# Substitutions in a nanobody modelled against a bacterial Ig domain

The starting design is a 115-residue nanobody (VHH) that sits against the strands and adjoining loops of an Ig domain-containing protein from the Rhizobium/Agrobacterium group. All structures and binding outcomes here are computed, not measured.

Target sequence: MTPFAVTYGGNRFAWSTRESVLVMPDVAGGSGRYVYALATATPLPAGLSFNSATGVFSGHVQVAGDFQFSILVWDSATGAMTTAVARIVVVK

Starting design: EVQLVESGGGLVQAGESLRLSCAASGSIAGAEFAGWYRQPPGKQREGVAAILGEDVIDYAESVKGRFAISKANAKNTVYLQMNSLRPEDTAVYYCKVYLGGISYWGQGTQVTVSS

Predicted structure:
């Protein structure tokens, strides 16, 4: 299986409770056809959504916090699998 | 530590069905990934079907509409229902579970589909 890599490291480090969050993955390698899933037991904070087709976190998070999520990514064309971590810091 | 044992493979005629089972030695309720792979003769292992988390399911294009993956957490078992089997589905089928940062593989079960 061809390896590939996913990172969330290209996003802003910190967000205000007054703005909308947009956090996107960067993908290197693979077929270009991926499925994403949250691999963490912790629920998303209110106002934050995750799109399993794009890997994008978005929304308006009204509570300050330092949120960390594990994301499992599967390349459906090759069966390759990798994990990524997204850290989203929200401040008042 | 989890051990996986596949069963349900065998020799069938084209158009028939088989159901594969992957019995885990421990709980798979928190598995980040549960899925099936296959290795056809003379080819590389390829993905067949996956459950990511508990509810994100995907299939290889070649098996969509014919195969169905499911997971029974109470039985610590992953299933692959294979309908309308074709000779090109002939392969060793492997179960994979990713849990607690570790990938576990079964040793595989042979599926042979004759025309």
């Amino acid at each position: 299986m061809t390896p590939f890599a996913v990172t969330y490291g290209g996003n802003r480090f910190a967000w205000s409770t007054r703005e909308s969050v947009l956090v996107m993955p960067d993908v290197a390698g693979g077929s270009g056809r991926y499925v994403y899933a949250l691999a963490t037991a912790t629920p998303l904070p209110a106002g934050l959504s995750f799109n399993s087709a794009t890997g994008v976190f978005s929304g308006h998070v009204q509570v300050a916090g330092d949120f960390q999520f594990s994301i499992l990514v599967w390349d459906s064309a090759t069966g390759a699998m990798t994990t990524a971590v997204a850290r989203i810091v929200v401040v008042k | 530590e989890v051990q996986l044992v596949e069963s349900g493979g065998g020799l069938v005629q084209a158009g028939e069905s088989l159901r594969l089972s992957c019995a885990a030695s421990g709980s798979i309720a928190g598995a980040e990934f549960a899925g099936w792979y296959r290795q056809p003769p003379g080819k590389q292992r390829e993905g067949v079907a996956a459950i990511l988390g508990e509810d994100v399911i995907d299939y290889a294009e070649s098996v969509k509409g014919r195969f169905a993956i499911s997971k029974a957490n109470a039985k610590n078992t992953v299933y692959l229902q294979m309908n309308s089997l074709r000779p090109e589905d002939t392969a060793v089928y492997y179960c994979k579970v990713y849990l607690g940062g570790i990938s576990y593989w079964g040793q595989g079960t042979q599926v042979t589909v004759s025309s």

Residues are numbered sequentially along each chain, without an antibody numbering scheme. The target presents a largely hydrophobic strand surface formed by Val35, Ala37, Leu72, Trp74, Met81 and Thr83. The binder covers it with Phe33 from CDR1, Ala50, Leu52, Val56 and Asp58 from CDR2, and Tyr98 from CDR3. Its framework Tyr37 hydrogen-bonds to target Trp74 and the backbone of Gly79. Around the edges, binder Glu32 rests against target Ala39, binder Asp58 hydrogen-bonds to target Ser76, and binder Lys64 lies near the like-charged target Arg33.

Each variant is made from the best design so far and compared with it.

## Leucine 52 to asparagine

Changing leucine 52 to asparagine makes the binder's predicted binding far worse. In CDR2, Leu52 lies against target Val35, Ala37, Leu72 and Trp74, whereas the variant has no reliable docked structure. Asparagine is similar in size, but its amide would probably be buried among nonpolar groups without enough hydrogen-bond partners.

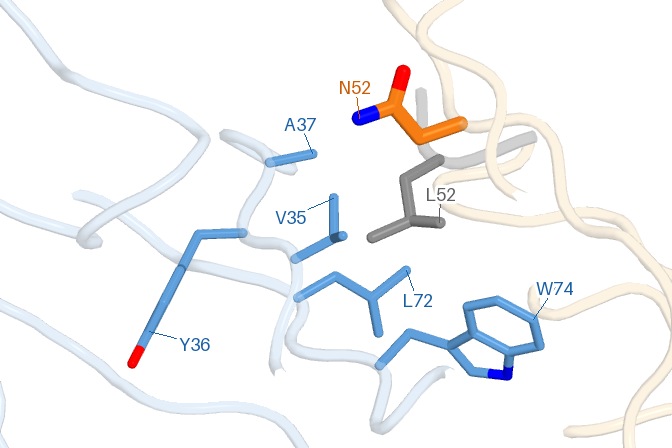
Leucine 52 (gray) to asparagine (orange), laid onto the earlier pose, with target Val35, Ala37, Leu72 and Trp74 in blue. Only one of the repeated predictions is pictured each time, with dashes for its possible hydrogen bonds; the text goes by what most predictions agree on, which may be fewer bonds.

## Phenylalanine 33 to tryptophan

With phenylalanine 33 changed to tryptophan, the binder ends up with much weaker predicted binding. The CDR1 phenylalanine fits against target Leu72, Trp74 and Met81, and the variant cannot be placed with confidence. Both residues are aromatic, so the likely difficulty is the larger outline of the indole ring.

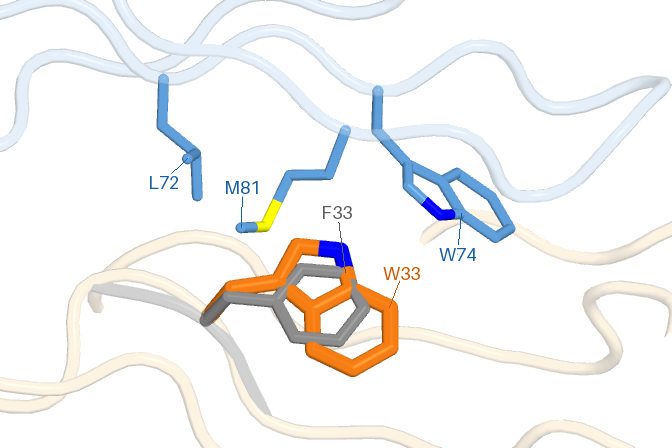
Phenylalanine 33 to tryptophan, laid onto the earlier pose, with target Leu72, Trp74 and Met81.

## Glutamate 54 to arginine

Predicted affinity improves when glutamate 54 becomes arginine, and this substitution is carried forward. Glu54, in CDR2, has no consistent contact with the target, and Arg54 only grazes Thr40 in a target loop. Binder Leu52 also loses its contact with target Val35. These contacts do not explain the gain, although the reversal of charge at the interface rim may contribute.

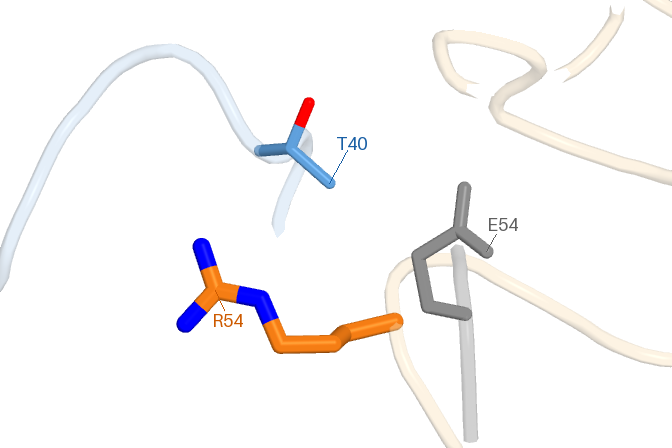
Glutamate 54 to arginine, with target Thr40.

## Leucine 52 to tyrosine

Modelled binding suffers badly when leucine 52 becomes tyrosine. The leucine now contacts target Ala37, Leu72 and Trp74, but the tyrosine variant settles into no dependable pose. A long, flat ring with a polar tip is probably a poor match for space filled by a compact, branched side chain.

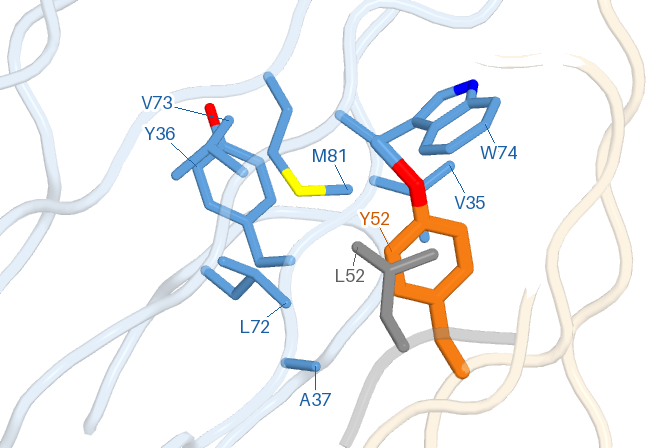
Leucine 52 to tyrosine, with target Val35, Ala37, Leu72, Trp74 and Met81.

## Alanine 50 to arginine

For alanine 50 to arginine, the predicted outcome is a large loss of affinity. The methyl group of Ala50, in CDR2, sits directly against target Trp74, and with arginine the binder's placement becomes uncertain. Arginine can stack on tryptophan where space allows, but this close approach seems to leave no room for a long, charged side chain.

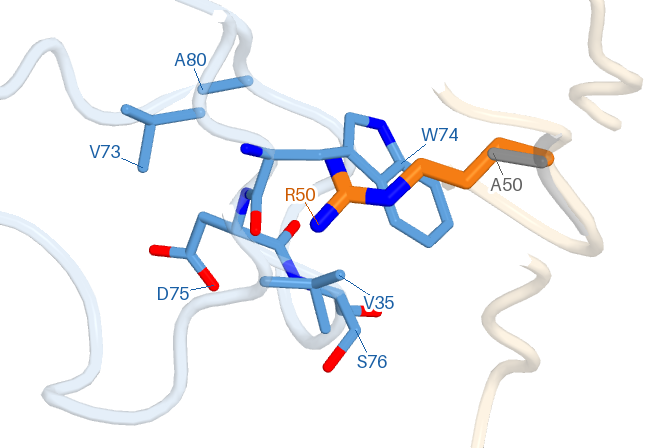
Alanine 50 to arginine, laid onto the earlier pose, with target Val35, Trp74, Asp75 and Ser76.

## Valine 56 to methionine

Replacing valine 56 with methionine hinders predicted binding. The CDR2 valine touches target Ala37 and Ser52. Methionine keeps the serine contact but exchanges Ala37 for Val35, while binder Leu52 loses target Leu72. The longer side chain appears to disturb the neighbouring packing even though it is hydrophobic.

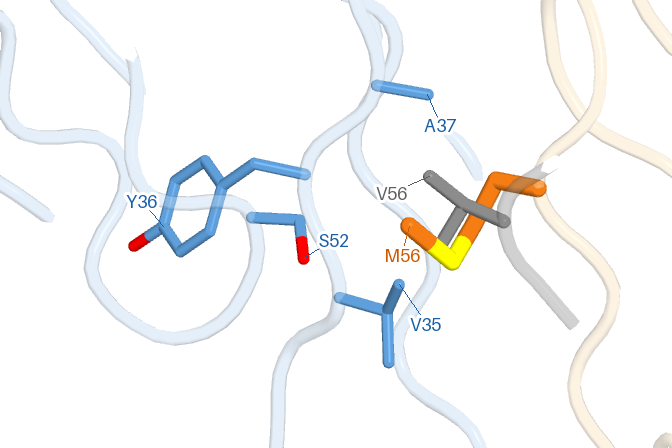
Valine 56 to methionine, with target Val35, Tyr36, Ala37 and Ser52.

## Phenylalanine 33 to tryptophan, revisited

In the design carrying Arg54, phenylalanine 33 to tryptophan makes predicted binding far worse. The phenylalanine here lies against target Trp74 and Met81, and the variant again lacks a trustworthy pose. The repeat supports the inference that this site cannot accommodate the larger ring.

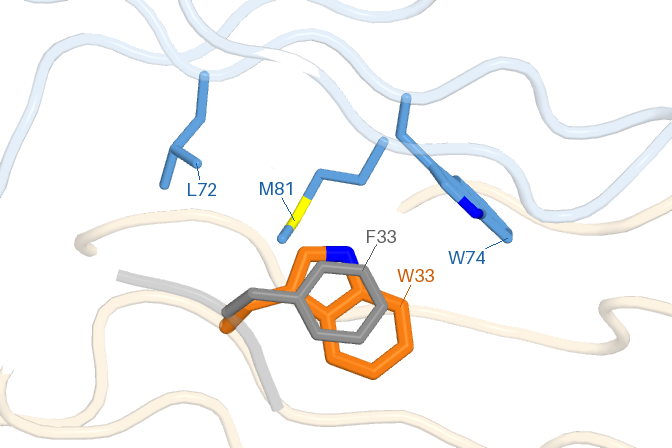
Phenylalanine 33 to tryptophan, with target Leu72, Trp74 and Met81.

## Aspartate 58 to alanine

With aspartate 58 changed to alanine, the binder ends up with far stronger predicted binding, and Ala58 joins Arg54 in the best design so far. Before the change, this CDR2 aspartate forms a salt bridge with target Arg33, hydrogen-bonds to Ser76, and lies against Val35 and Trp74. Alanine gives up both polar interactions and keeps the two nonpolar contacts. A backbone-to-backbone hydrogen bond also appears between binder framework Gly47 and target Thr78.

One plausible reading is that stripping water from a carboxylate beside Val35 and Trp74 costs more than its polar bonds repay. The smaller residue may also let the framework settle against the target loop.

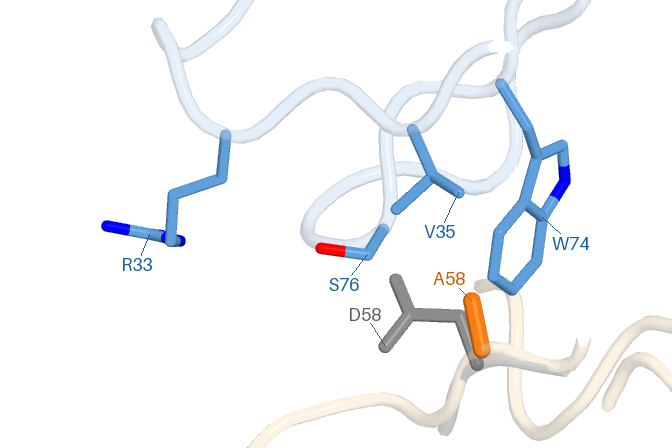
Aspartate 58 to alanine, with target Arg33, Val35, Trp74 and Ser76.

## Leucine 52 to tyrosine, revisited

Predicted affinity declines steeply when leucine 52 becomes tyrosine in the design carrying Ala58. Leucine's contacts with target Ala37, Leu72 and Trp74 again give way to an uncertain pose. The smaller residue at binder position 58 apparently does nothing to make this ring acceptable.

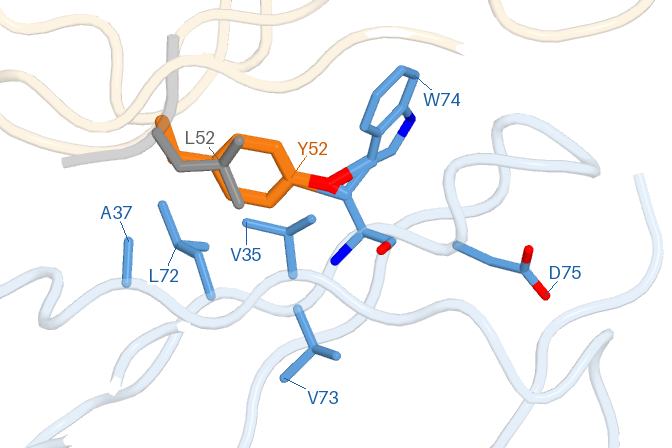
Leucine 52 to tyrosine, with target Val35, Ala37, Leu72, Val73 and Trp74.

## Leucine 52 to alanine

Modelled binding suffers severely when leucine 52 is shortened to alanine. The remaining methyl group only brushes target Ala37 and Leu72 and no longer reaches Trp74. Nonpolar character alone therefore seems insufficient, and the side chain probably has to fill the space as well.

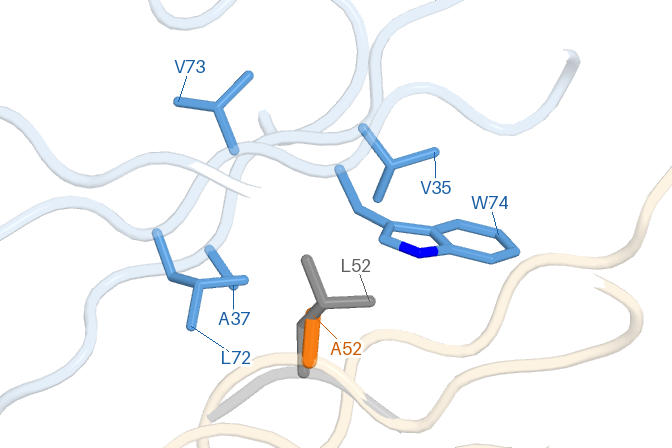
Leucine 52 to alanine, with target Val35, Ala37, Leu72 and Trp74.

## Lysine 96 to proline

For lysine 96 to proline, the predicted outcome is a loss of affinity. Lys96, at the base of CDR3, makes only glancing contact with target Met81, and proline makes no lasting contact. Binder Glu32 also parts from target Ala39. Proline restricts the backbone and lacks an amide hydrogen, so it may act indirectly by altering how the binder's loops are held.

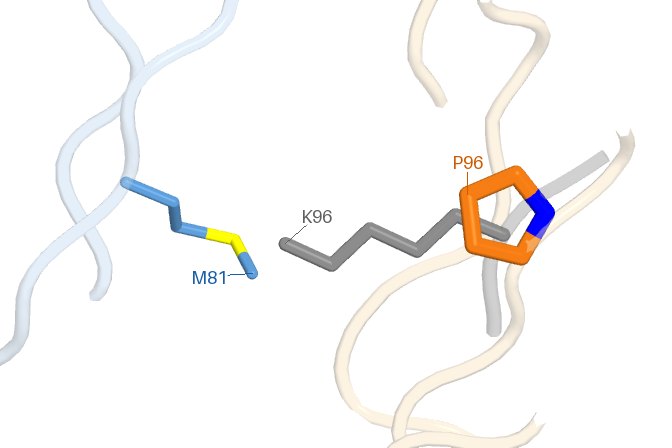
Lysine 96 to proline, with target Met81.

## Leucine 52 to glutamate

Replacing leucine 52 with glutamate strongly hinders predicted binding. The leucine's packing against target Ala37, Leu72 and Trp74 is replaced by no well-defined arrangement. Burying a negative charge on this nonpolar surface is likely to be costly. Together with asparagine, tyrosine and alanine, the result suggests that the site selects for both hydrophobicity and shape.

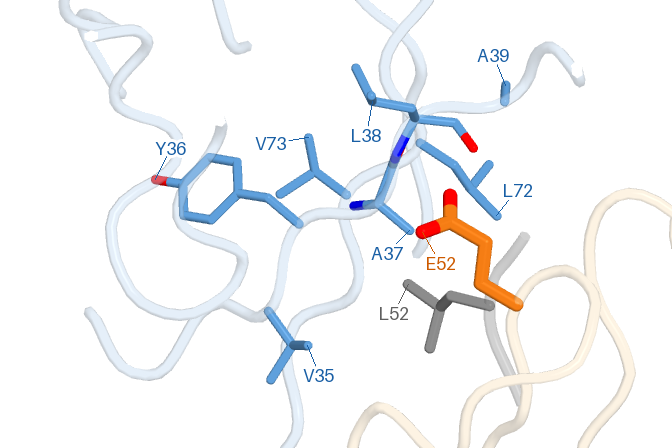
Leucine 52 to glutamate, laid onto the earlier pose, with target Val35, Ala37, Leu38 and Leu72.

## Glycine 53 to aspartate

Changing glycine 53 to aspartate makes predicted binding far worse. This CDR2 glycine lightly touches target Ala37 and Leu38, and the variant cannot be docked reliably. A charged side chain may crowd the target here, or the loop may need a backbone conformation that suits glycine. This variant does not distinguish the two.

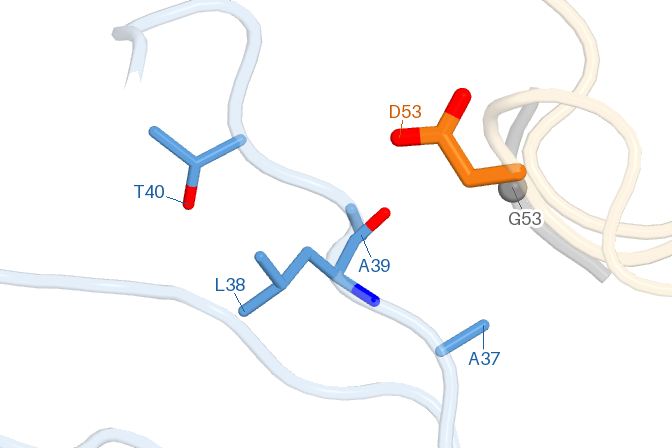
Glycine 53 to aspartate, with target Ala37, Leu38, Ala39 and Thr40.

## Valine 56 to tyrosine

With valine 56 changed to tyrosine, the binder ends up with much weaker predicted binding. Like methionine, tyrosine contacts target Val35 and Ser52 in place of Ala37 and Ser52. The backbone hydrogen bond between binder Gly47 and target Thr78 also disappears, suggesting that the added bulk shifts how the binder sits.

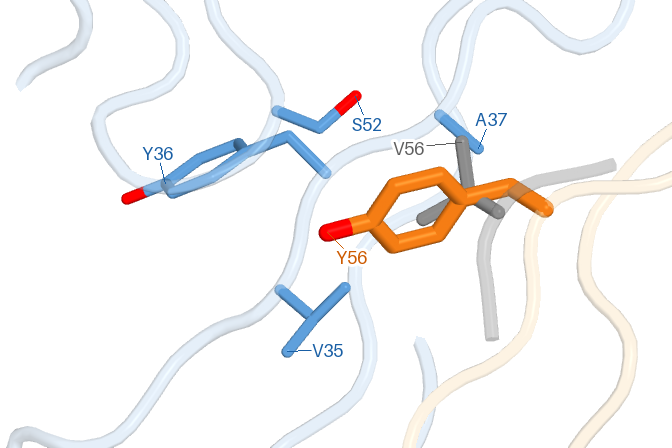
Valine 56 to tyrosine, with target Val35, Tyr36, Ala37 and Ser52.

## Tyrosine 59 to isoleucine

Predicted affinity declines when tyrosine 59 becomes isoleucine. The CDR2 tyrosine skims target Trp74 and Ser76, while isoleucine holds no steady contact. Binder Leu52 regains target Val35, but the hydrogen bond from binder Gly47 to target Thr78 is lost. Tyr59 may matter mainly by supporting the surrounding binder structure.

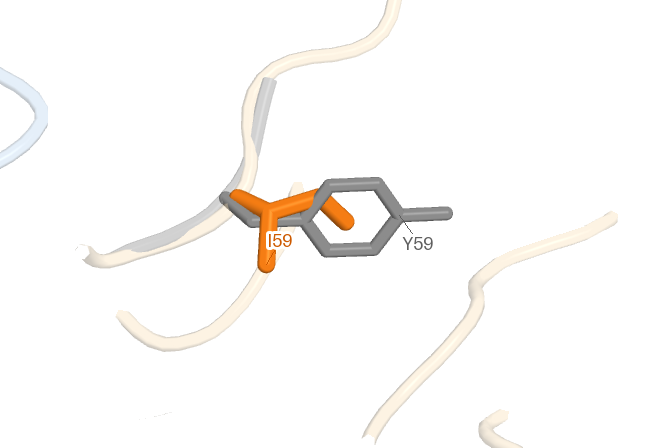
Tyrosine 59 to isoleucine, with no target residue close enough to be drawn.

## Glutamate 32 to aspartate

Modelled binding improves when glutamate 32 becomes aspartate, and the substitution is kept alongside Arg54 and Ala58. The CDR1 glutamate only packs against target Ala39. Aspartate retains that contact, adds Leu72, and hydrogen-bonds to both the side chain and the backbone of target Thr40.

The backbones of binder Ala31 and Gly53 also gain hydrogen bonds to Thr40. Binder Leu52 picks up target Val73, although binder Phe33 loses target Leu72. Since the charge is unchanged, the benefit probably comes from geometry: a side chain one methylene shorter places its carboxylate where Thr40 can meet it and lets both binder loops approach.

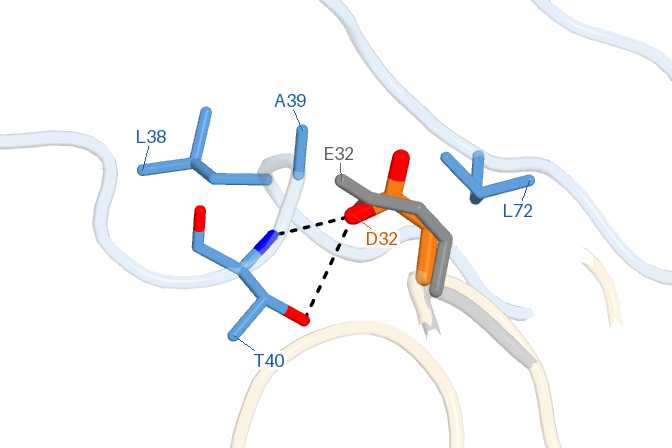
Glutamate 32 to aspartate, with target Leu38, Ala39, Thr40 and Leu72.

## Valine 56 to tryptophan

For valine 56 to tryptophan, the predicted outcome is a large loss of affinity. Tryptophan also trades target Ala37 for Val35 while keeping Ser52. Binder Phe33 and Leu52 recover target Leu72 and Val35, respectively. However, three recently gained contacts vanish: binder Asp32 with target Leu72, binder Leu52 with target Val73, and the hydrogen bond from binder Gly53 to target Thr40. All three larger residues tried here leave Ala37, and the aromatic ones fare worst, which points to a size limit.

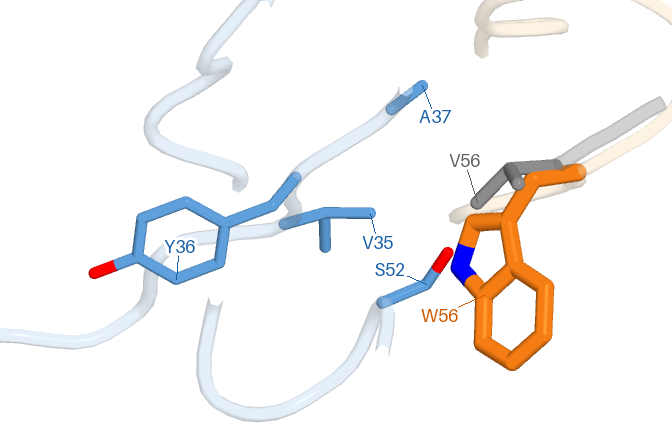
Valine 56 to tryptophan, with target Val35, Tyr36, Ala37 and Ser52.

## Glycine 30 to alanine

Replacing glycine 30 with alanine is roughly neutral for predicted binding, and the glycine is retained. Both residues make only marginal contact with target Thr40. This CDR1 position seems to lie at the rim, where an extra methyl group neither fills a gap nor obstructs anything.

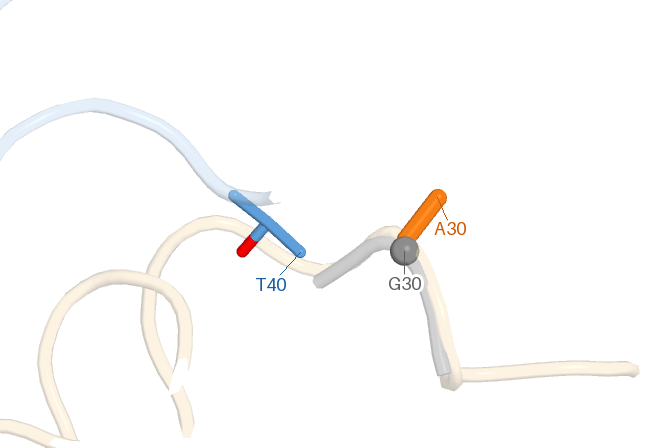
Glycine 30 to alanine, with target Thr40.

## Glycine 30 to arginine

Changing glycine 30 to arginine makes no appreciable difference to predicted binding, and it is not carried forward. Arginine keeps the faint contact with target Thr40 and adds an equally faint one with Ala41. Tolerance of both a small residue and a long, charged one suggests that this side chain can point into solvent.

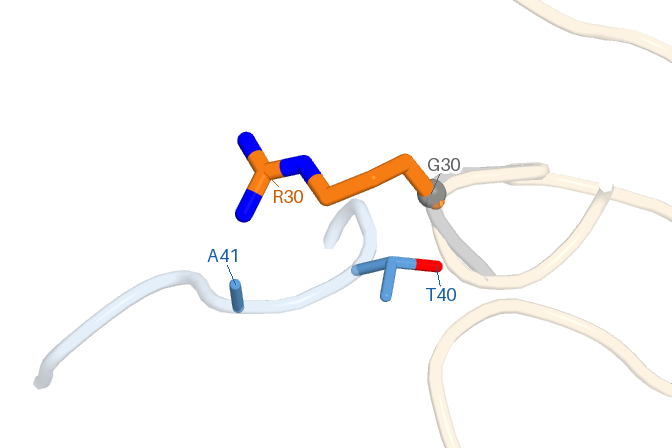
Glycine 30 to arginine, with target Thr40 and Ala41.

## The final design and what the target favors

The best design overall carries three substitutions: glutamate 32 to aspartate, glutamate 54 to arginine and aspartate 58 to alanine. Its interface is modelled with confidence, and its predicted binding is far better than that of the starting design.

Final design: EVQLVESGGGLVQAGESLRLSCAASGSIAGADFAGWYRQPPGKQREGVAAILGRDVIAYAESVKGRFAISKANAKNTVYLQMNSLRPEDTAVYYCKVYLGGISYWGQGTQVTVSS

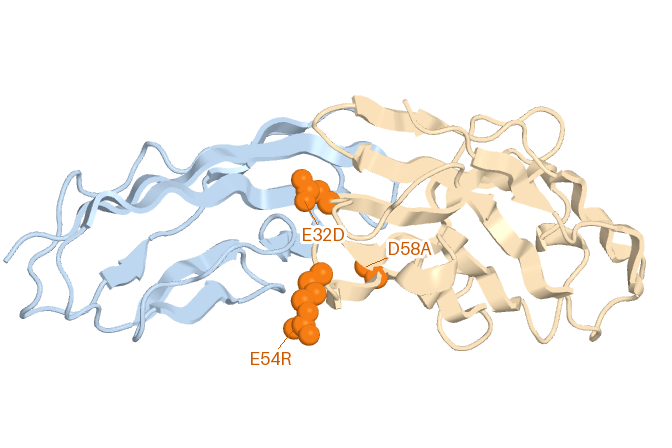
The final complex, with the target in pale blue, the binder in pale orange and the side chains that differ from the start as orange spheres.

The predictions favor a closely fitted nonpolar surface around target Trp74. On the binder, this means leucine at 52 against target Ala37, Leu72, Val73 and Trp74, and phenylalanine at 33 against Trp74 and Met81. Compact residues suit the neighbouring binder positions: alanine at 50 and 58, valine at 56 and glycine at 53. Binder Tyr37 hydrogen-bonds to target Trp74 and Gly79, and binder Tyr98 covers target Leu72, Met81 and Thr83, although neither is tested by substitution.

At the edges, the predictions favor short-reach hydrogen bonds. Binder Asp32 and the backbones of Ala31 and Gly53 engage target Thr40, while the backbone of binder Gly47 meets target Thr78. Arginine is preferred to glutamate at binder position 54 for reasons that remain unclear, and position 30 accepts either replacement tried.

The predictions argue against added bulk at binder positions 33, 50, 53 and 56, against polar, aromatic or undersized residues at 52, and against proline at 96 or isoleucine at 59. They also disfavor aspartate at 58, where a small nonpolar side chain is expected to bind better than one that forms a salt bridge.